Side-chain swaps in a minibinder against an ArsR family regulator

The target is an ArsR family transcriptional regulator from Thermoprotei, possibly a single domain of it.

Target sequence: MRVLGKVERLRILALLRRRPMYVSEIARMLGMPYPLVHLHLKAMERVGLVESRYEMVTGARPHVRRYYRARDFRIVITPDLIARLAGGEGGEG

Starting binder sequence: MKREIVINNFRTMMTLAGVDKKVIDKILNALDKLDKKDMIKGTKSLVEFEKENLAEKFDKDFDYDEYRDFLLEQL

Predicted complex (target, then binder):
């Protein structure tokens, strides 16, 4: 993972520490392209930094919507946290 | 300004899916020249194109409906 990708994931995580969010909210708040936010969240989910949840959204077009939340842990900028942010690049193998 | 957000999102998606830069530039230059009404239609059409043709190269678990709605909010 590139250095910029680690910073981007840290920014996402910092937002999710405040409250759960949809991908669109994260993209809007960070000015980060939606597809990139999506990939970061998937990588962070694989290593247990965040988790997805689903909710039924009612109204004119009822549908299930995914949102993300940070897992319970203390965020300290350390080499270990940076390594965990980078480790999300790996898939099951 | 808001058009630029849509254009940047499409550029990012197609780049991540491995589409050639020259092809991306041609598509997005054409999209960016449309008036608002046609830009909205073009945005919807390009999201469908990405869903139908690029999903395997990008991520099959991607929420194309939310992505489309996010892009349309910018217009």
């Amino acid at each position: 993972m590139r250095v910029l990708g680690k910073v981007e994931r840290l920014r996402i995580l910092a937002l999710l520490r405040r409250r759960p969010m949809y991908v669109s909210e994260i993209a809007r708040m960070l000015g980060m392209p939606y597809p990139l936010v999506h990939l970061h969240l998937k990588a962070m989910e694989r290593v247990g930094l965040v988790e997805s949840r689903y909710e039924m959204v009612t109204g004119a077009r009822p549908h299930v919507r995914r949102y993300y939340r940070a897992r319970d842990f203390r965020i300290v900028i350390t080499p270990d946290l940076i390594a965990r942010l980078a480790g999300g690049e790996g898939g099951e193998g | 300004m808001k058009r630029e957000i849509v254009i940047n999102n499409f550029r990012t998606m197609m780049t991540l899916a491995g589409v050639d830069k020259k092809v991306i530039d041609k598509i997005l230059n054409a999209l960016d020249k449309l008036d608002k009404k046609d830009m909205i239609k073009g945005t919807k059409s390009l999201v469908e194109f990405e869903k139908e043709n690029l999903a395997e190269k990008f991520d099959k678990d991607f929420d194309y409906d939310e992505y489309r709605d996010f892009l349309l909010e910018q217009l």

All structures and binding outcomes here are computed predictions, not laboratory measurements.

Round 1. The starting design, as the current lead, receives T43I/E56P/Y67F. Binder Y67 in helix 4 packs against target Y34 and P35, while T43 and E56 in helix 3 make no steady contact. The variant is predicted to bind about as well and is not kept. F67 touches the same pair, suggesting that the hydroxyl is dispensable, although binder D61 loses its backbone hydrogen bond to target R66.

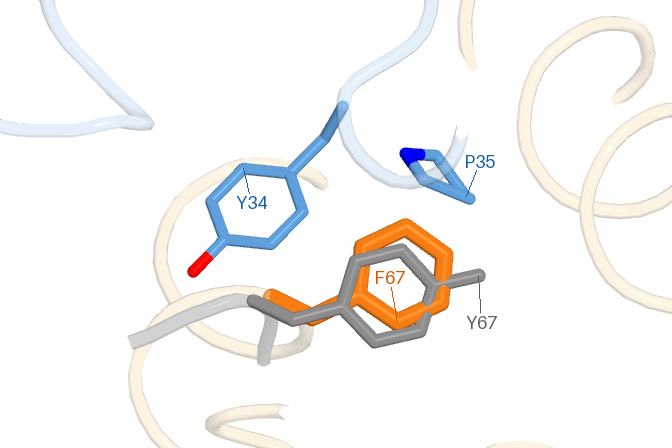
Y67F beside target Y34 and P35, with the old side chain in gray, the new one in orange and target residues in blue. Here and below, any dashes link polar atoms that lie close in one sampled model; the text follows the consensus of the predictions, so the two can differ.

Round 2. The swaps are N9D/M13F/F58G. In binder helix 1, N9 rests on target P33 and hydrogen-bonds to the Y34 backbone, and M13 touches P35. Binder F58 in helix 3 covers target P35, H38 and L39. The variant is predicted to bind far worse, with no reliable placement on the target. Glycine removes a broad nonpolar surface and aspartate lacks asparagine's hydrogen-bond donor, so either could be responsible.

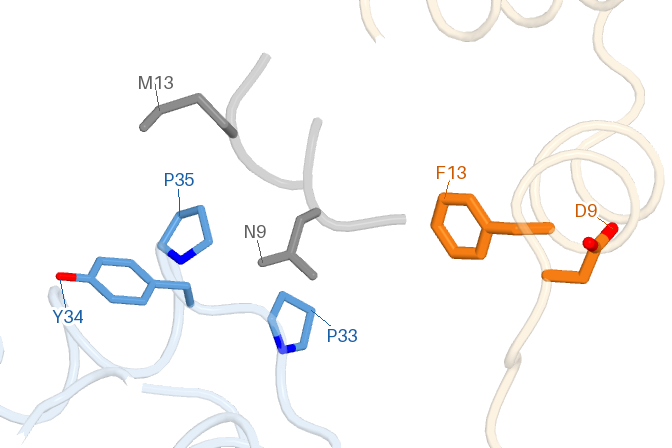
N9D and M13F, laid onto the earlier design's pose, with target P33, Y34 and P35.

Round 3. D61Y/F62Y/D63F alters the loop before helix 4. Binder D61 forms salt bridges with target K42 and R66, F62 packs against target Y34, P35 and H38, and D63 grazes Y34. Predicted binding is far worse, and the binder's position becomes uncertain. The loop probably suffers from losing a charge that suits two basic neighbors, from the added bulk, or from both.

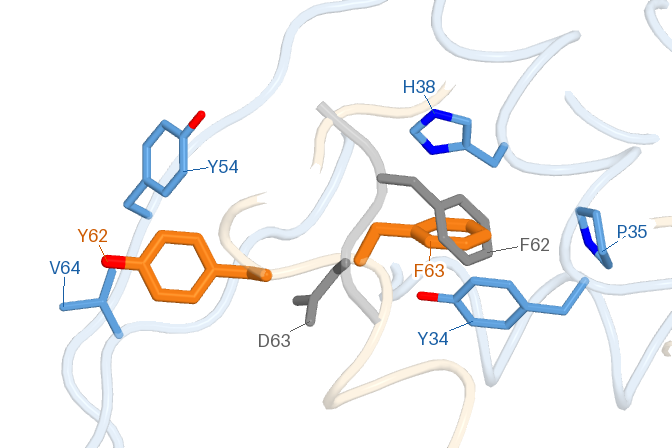
F62Y and D63F, superposed on the earlier pose, with target Y34, P35, H38, Y54 and V64.

Round 4. N9H/E66D/F70Q changes the binder's contact with target P33 and the Y34 backbone, along with two helix 4 residues. Binder E66 hydrogen-bonds to target S24 and Y34 and pairs with R65, while binder F70 lies across target S24, A27, R28 and Y34. This design is predicted to bind far worse and finds no dependable pose. Aspartate may be too short to reach all of E66's partners, and glutamine is a poor substitute for a flat ring.

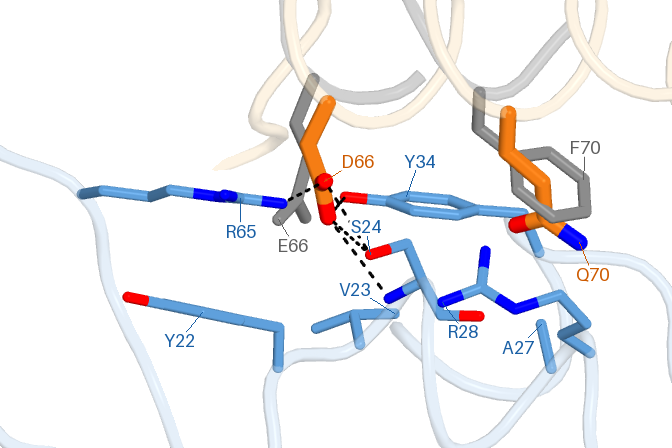
E66D and F70Q among target Y22, V23, S24, A27, R28, Y34 and R65.

Round 5. In D59L/D61F/D65S, binder D59 is a loop residue hydrogen-bonded to target H38, D61 pairs with target K42 and R66, and D65 in helix 4 has no steady partner. The result is predicted to bind far worse, with its orientation unresolved. Neither leucine nor phenylalanine can make a side-chain hydrogen bond or salt bridge, which likely matters on this polar patch.

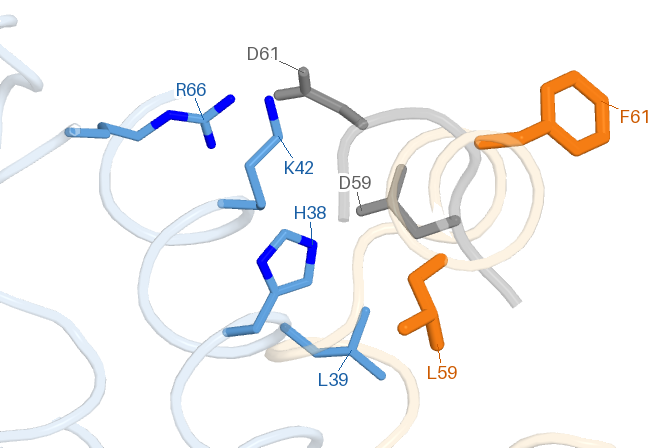
D61F and D59L, overlaid on the earlier pose, near target H38, L39, K42 and R66.

Round 6. N9D/D61I/D65H replaces the binder's hydrogen-bond partner for the target Y34 backbone, the acid facing target K42 and R66, and the noncontacting D65. The variant is predicted to bind far worse, and no trustworthy complex emerges. Both contact positions have figured in earlier losses, but their separate effects cannot be told apart.

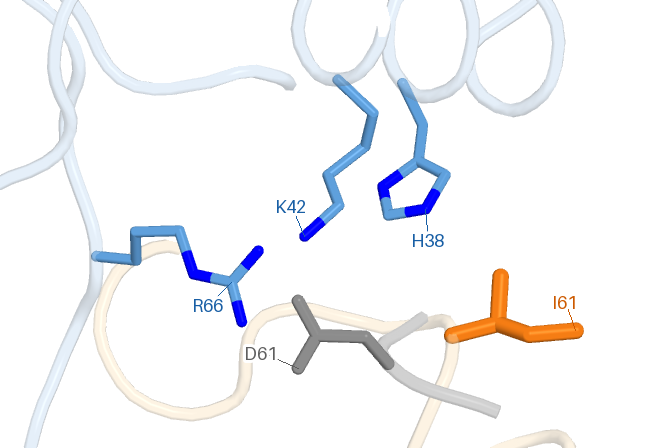
D61I, placed on the earlier pose, with target H38, K42 and R66.

Round 7. The swaps are F62L/R68V/F70D. Binder F62 and F70 both touch target Y34, the first also reaching P35 and H38 and the second S24, A27 and R28. Binder R68 in helix 4 has no steady contact. Binding is predicted to be far worse. L62 retains Y34 and H38, but both it and binder L16 lose target P35. D70 touches S24 and gains a salt bridge to R28 while giving up A27 and Y34. The new charge pair apparently cannot make up for the lost packing.

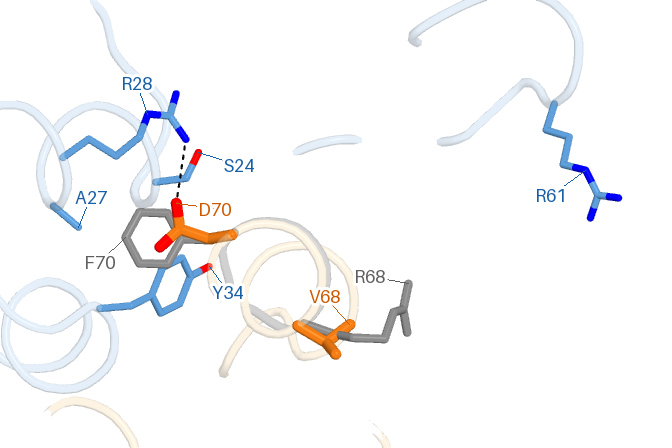
F70D and R68V with target S24, A27, R28, Y34 and R61.

Round 8. L16Y/D61N/F70A changes a helix 1 leucine resting on target P35 and L39, the acid paired with target K42 and R66, and the ring spanning target S24, A27, R28 and Y34. The design is predicted to bind worse. Y16 touches only L39, A70 merely brushes S24 and Y34, and binder E73 loses its salt bridge to target R28. N61 keeps the backbone hydrogen bond to R66 without the salt bridges. Binder D59 now pairs with target K42, which may soften the loss.

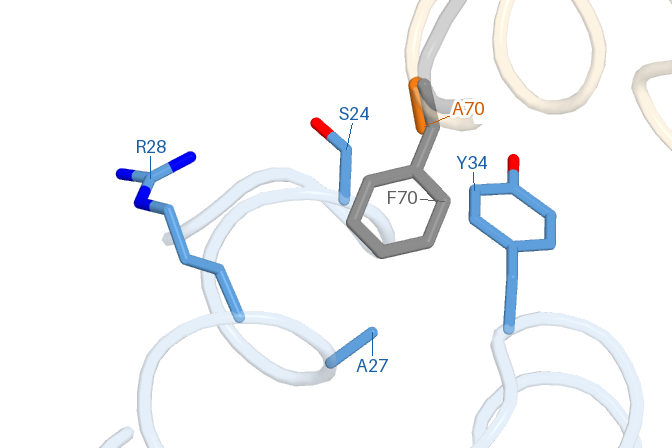
F70A facing target S24, A27, R28 and Y34.

Round 9. T15S/D59S/Y67F involves binder T15, which has no steady contact in helix 1, D59, which packs against and hydrogen-bonds to target H38, and Y67, which rests on target Y34 and P35. The variant is predicted to bind better and becomes the current lead, carrying all three swaps forward. S59 keeps the hydrogen bond with less packing, F67 keeps both partners, and S15 remains out of contact. These contacts do not explain the gain, though they suggest that H38 does not need a charged partner.

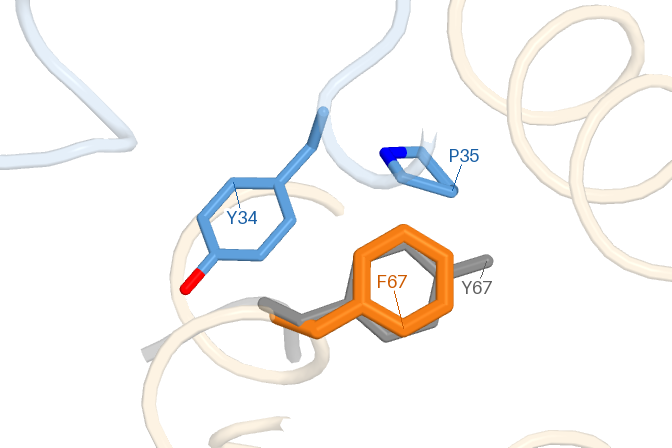
Y67F against target Y34 and P35.

Round 10. The current lead receives F58Y/F62W/E66H. Binder F58 and F62 share target P35 and H38, and E66 links target S24, Y34 and R65. This combination is predicted to bind far worse, with no well-defined binding position. Larger rings may crowd the packing around P35, and histidine lacks the negative charge that complements R65.

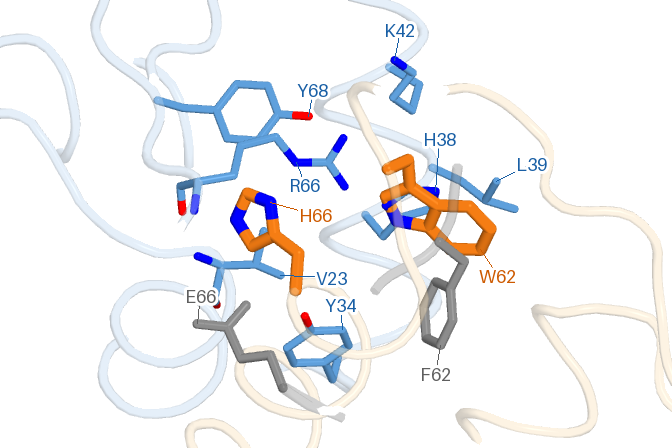
F62W and E66H, laid onto the earlier pose, with target V23, Y34, H38, L39, K42, R66 and Y68.

Round 11. F62Y/E66R/F70Y replaces three binder residues that all touch target Y34, with E66 also paired to target R65. The prediction is far worse binding, without a credible pose. Arginine would put a positive charge beside R65, a plausible source of repulsion, although the two added hydroxyls could also contribute.

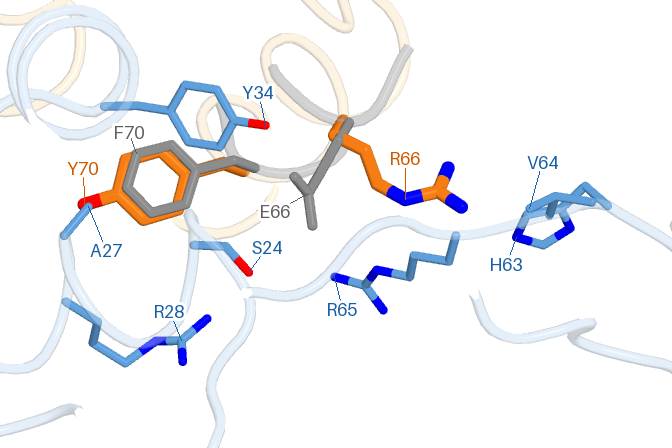
E66R and F70Y with target S24, A27, R28, Y34, H63, V64 and R65.

Round 12. In F58H/E66L/F67Q, binder F58 covers target P35, H38 and L39, E66 makes polar contacts with target S24, Y34 and R65, and F67 rests on Y34 and P35. The variant is predicted to bind far worse and cannot be placed with confidence. The likely mismatch runs both ways, with polar groups on the nonpolar patch and leucine among polar partners.

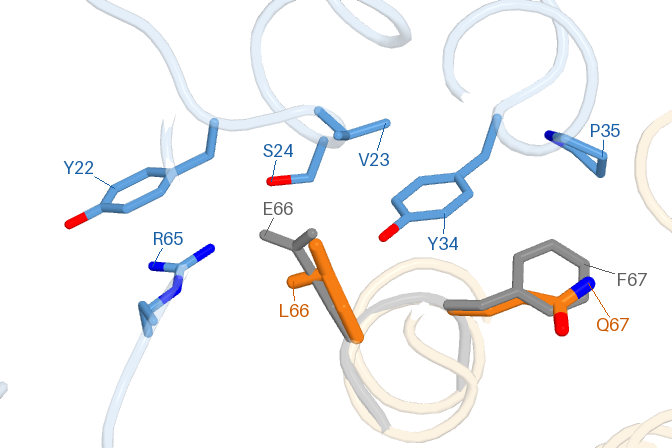
E66L and F67Q, superposed on the earlier pose, with target Y22, V23, S24, Y34, P35 and R65.

Round 13. The swaps are N8F/S59I/F70Y. Binder N8 in helix 1 skims target P33, S59 hydrogen-bonds to target H38, and F70 lies on target S24, A27, R28 and Y34. The design is predicted to bind far worse. F8 gains packing on P33, but Y70 loses A27, and I59 trades the H38 bond for contact with K42. Binder F58 also loses H38, while binder D61 loses its packing on K42 and its backbone bond to target R66. The pattern suggests a displaced loop.

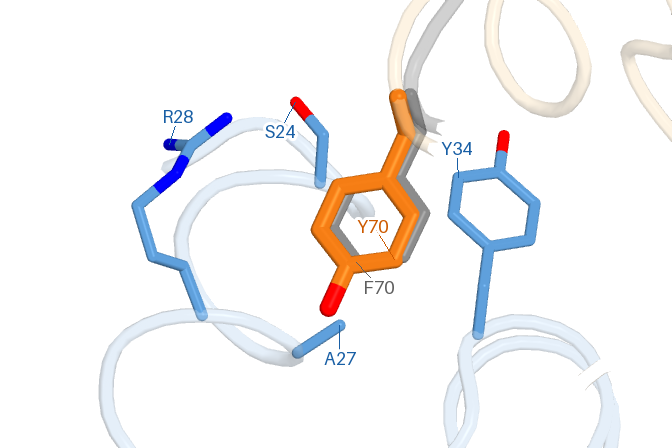
F70Y over target S24, A27, R28 and Y34.

Round 14. N8A/M13H/S59D changes the binder's light touch on target P33, its methionine on P35 and its serine bonded to H38. Predicted binding is essentially unchanged, and the current lead stays. A8 has no steady contact, H13 packs on P35, and D59 both bonds to and packs on H38. Binder L16 loses target P35, and binder E66 its packing on target S24. These positions seem tolerant, unless the effects cancel, so serine at 59 has no clear edge over aspartate.

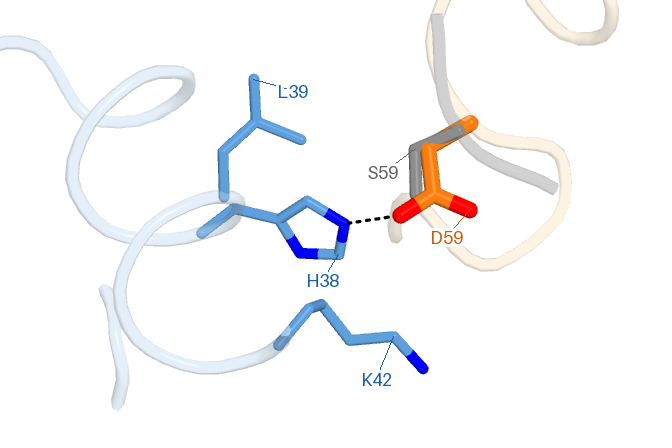
S59D near target H38, L39 and K42.

Round 15. N9K/E66Y/E73L replaces binder N9, bonded to the target Y34 backbone, and two helix 4 acids, E66 and E73, paired with target R65 and R28 respectively. The variant is predicted to bind far worse, and its pose is unreliable. Removing two acids and adding a lysine probably sits badly with this arginine-bearing surface.

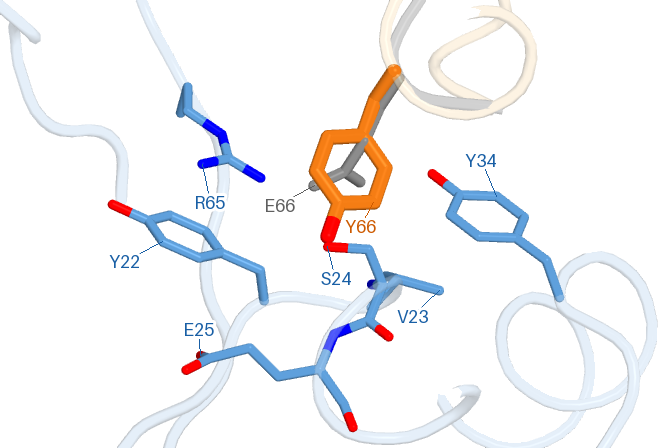
E66Y, overlaid on the earlier pose, with target Y22, V23, S24, E25, Y34 and R65.

Round 16. In L16E/F70L/E73D, binder L16 touches target P35 and L39, F70 spans target S24, A27, R28 and Y34, and E73 pairs with R28. Binding is predicted to be far worse, with no convincing arrangement of the two chains. Possible causes are a charge against nonpolar L39, the loss of the flat ring and a shorter reach toward R28.

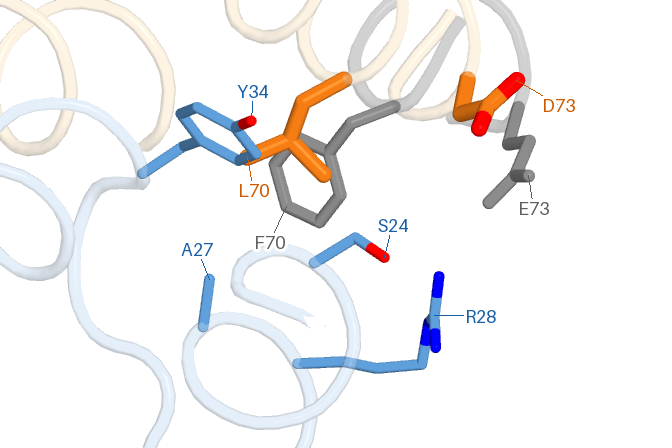
F70L and E73D, placed on the earlier pose, with target S24, A27, R28 and Y34.

Round 17. The swaps are M13Y/D25N/F49Y. Binder M13 packs on target P35, while D25 in helix 2 and F49 in helix 3 have no steady contact. This variant is predicted to bind better, and all three swaps pass into the current lead. Y13 still packs on P35, and the other two remain out of contact. Aromatic rings often stack well on proline, but phenylalanine and histidine here brought no gain in their own combinations, so the credit cannot be assigned to Y13 alone.

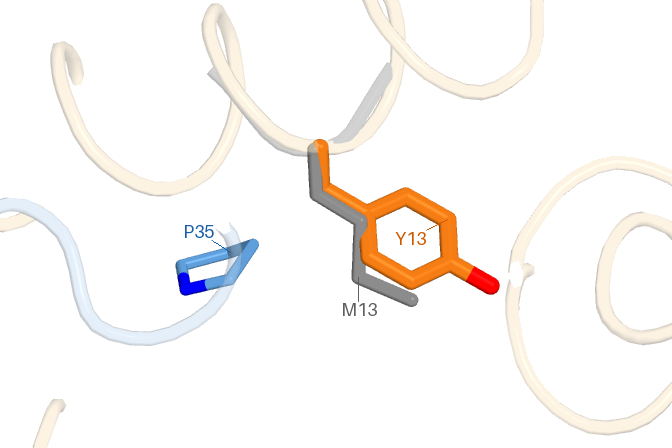
M13Y beside target P35.

Round 18. The current lead receives N9W/D63T/F67L. Binder N9 contacts target P33 and the Y34 backbone, D63 grazes target Y34 and R66, and F67 rests on Y34 and P35. The design is predicted to bind far worse and has no settled pose. Tryptophan may be too bulky for N9's close approach to the backbone, and leucine removes a ring from the central patch.

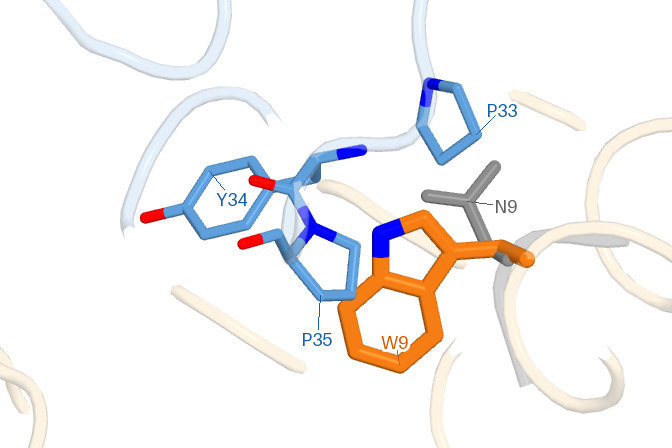
N9W, laid onto the earlier pose, with target P33, Y34 and P35.

Round 19. N9W/S59R/E66Y replaces the binder's hydrogen-bond partners for the target Y34 backbone, for H38, and for the S24 and Y34 pair. The variant is predicted to bind far worse, with its placement in doubt. All three new side chains are larger and may not fit. Arginine also brings positive charge near target K42, and tyrosine cannot replace the salt bridge to target R65.

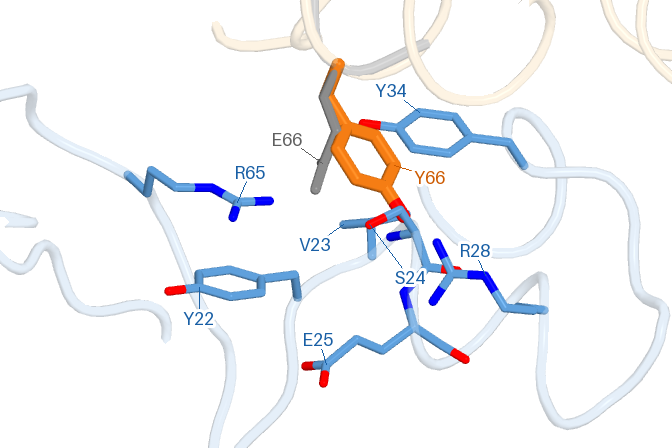
E66Y, superposed on the earlier pose, with target Y22, V23, S24, E25, R28, Y34 and R65.

The best design comes from round 17 and carries M13Y/T15S/D25N/F49Y/D59S/Y67F. It is predicted to bind far better than the starting design, with a confidently modelled interface.

Final binder sequence: MKREIVINNFRTYMSLAGVDKKVINKILNALDKLDKKDMIKGTKSLVEYEKENLAEKFSKDFDYDEFRDFLLEQL

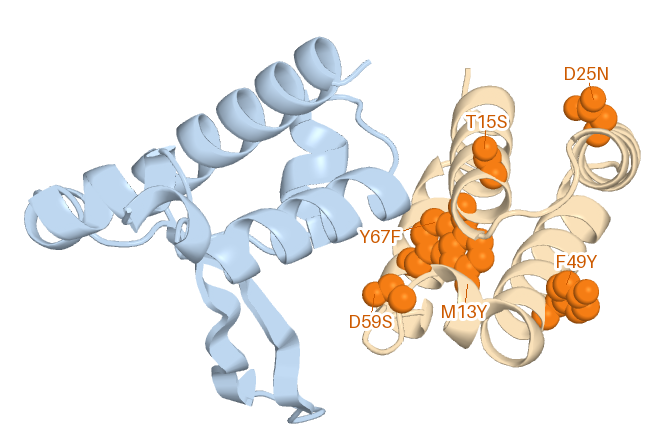
The final complex, with the target in pale blue, the binder in pale orange and side chains that differ from the start as orange spheres.

The predictions favor a binder that surrounds target Y34 and P35 with aromatic and nonpolar side chains. Binder Y13, F58, F62 and F67 meet P35, F70 extends the packing from Y34 across S24, A27 and R28, and T12 and L16 cover target P33 and L39. Phenylalanine is favored at binder positions 58, 62 and 70, while 67 accepts phenylalanine or tyrosine and 13 accepts methionine, histidine or tyrosine.

Around this core, the predictions favor matched polar groups: binder N9 for the target Y34 backbone, a small hydrogen-bonding serine or aspartate at binder position 59 for target H38, and acids for the target's basic residues. Binder D61 serves target K42 and R66, E66 serves target R65, S24 and Y34, and E73 serves target R28.

The changes to avoid are replacing those acids with nonpolar or basic residues, putting bulk at binder positions 9 or 59, and giving up aromatic packing for a new polar contact. Every variant that alters binder position 9, 16, 58, 61, 62, 66, 70 or 73 is predicted to bind worse, although the swaps always come in groups, leaving each position's share an inference.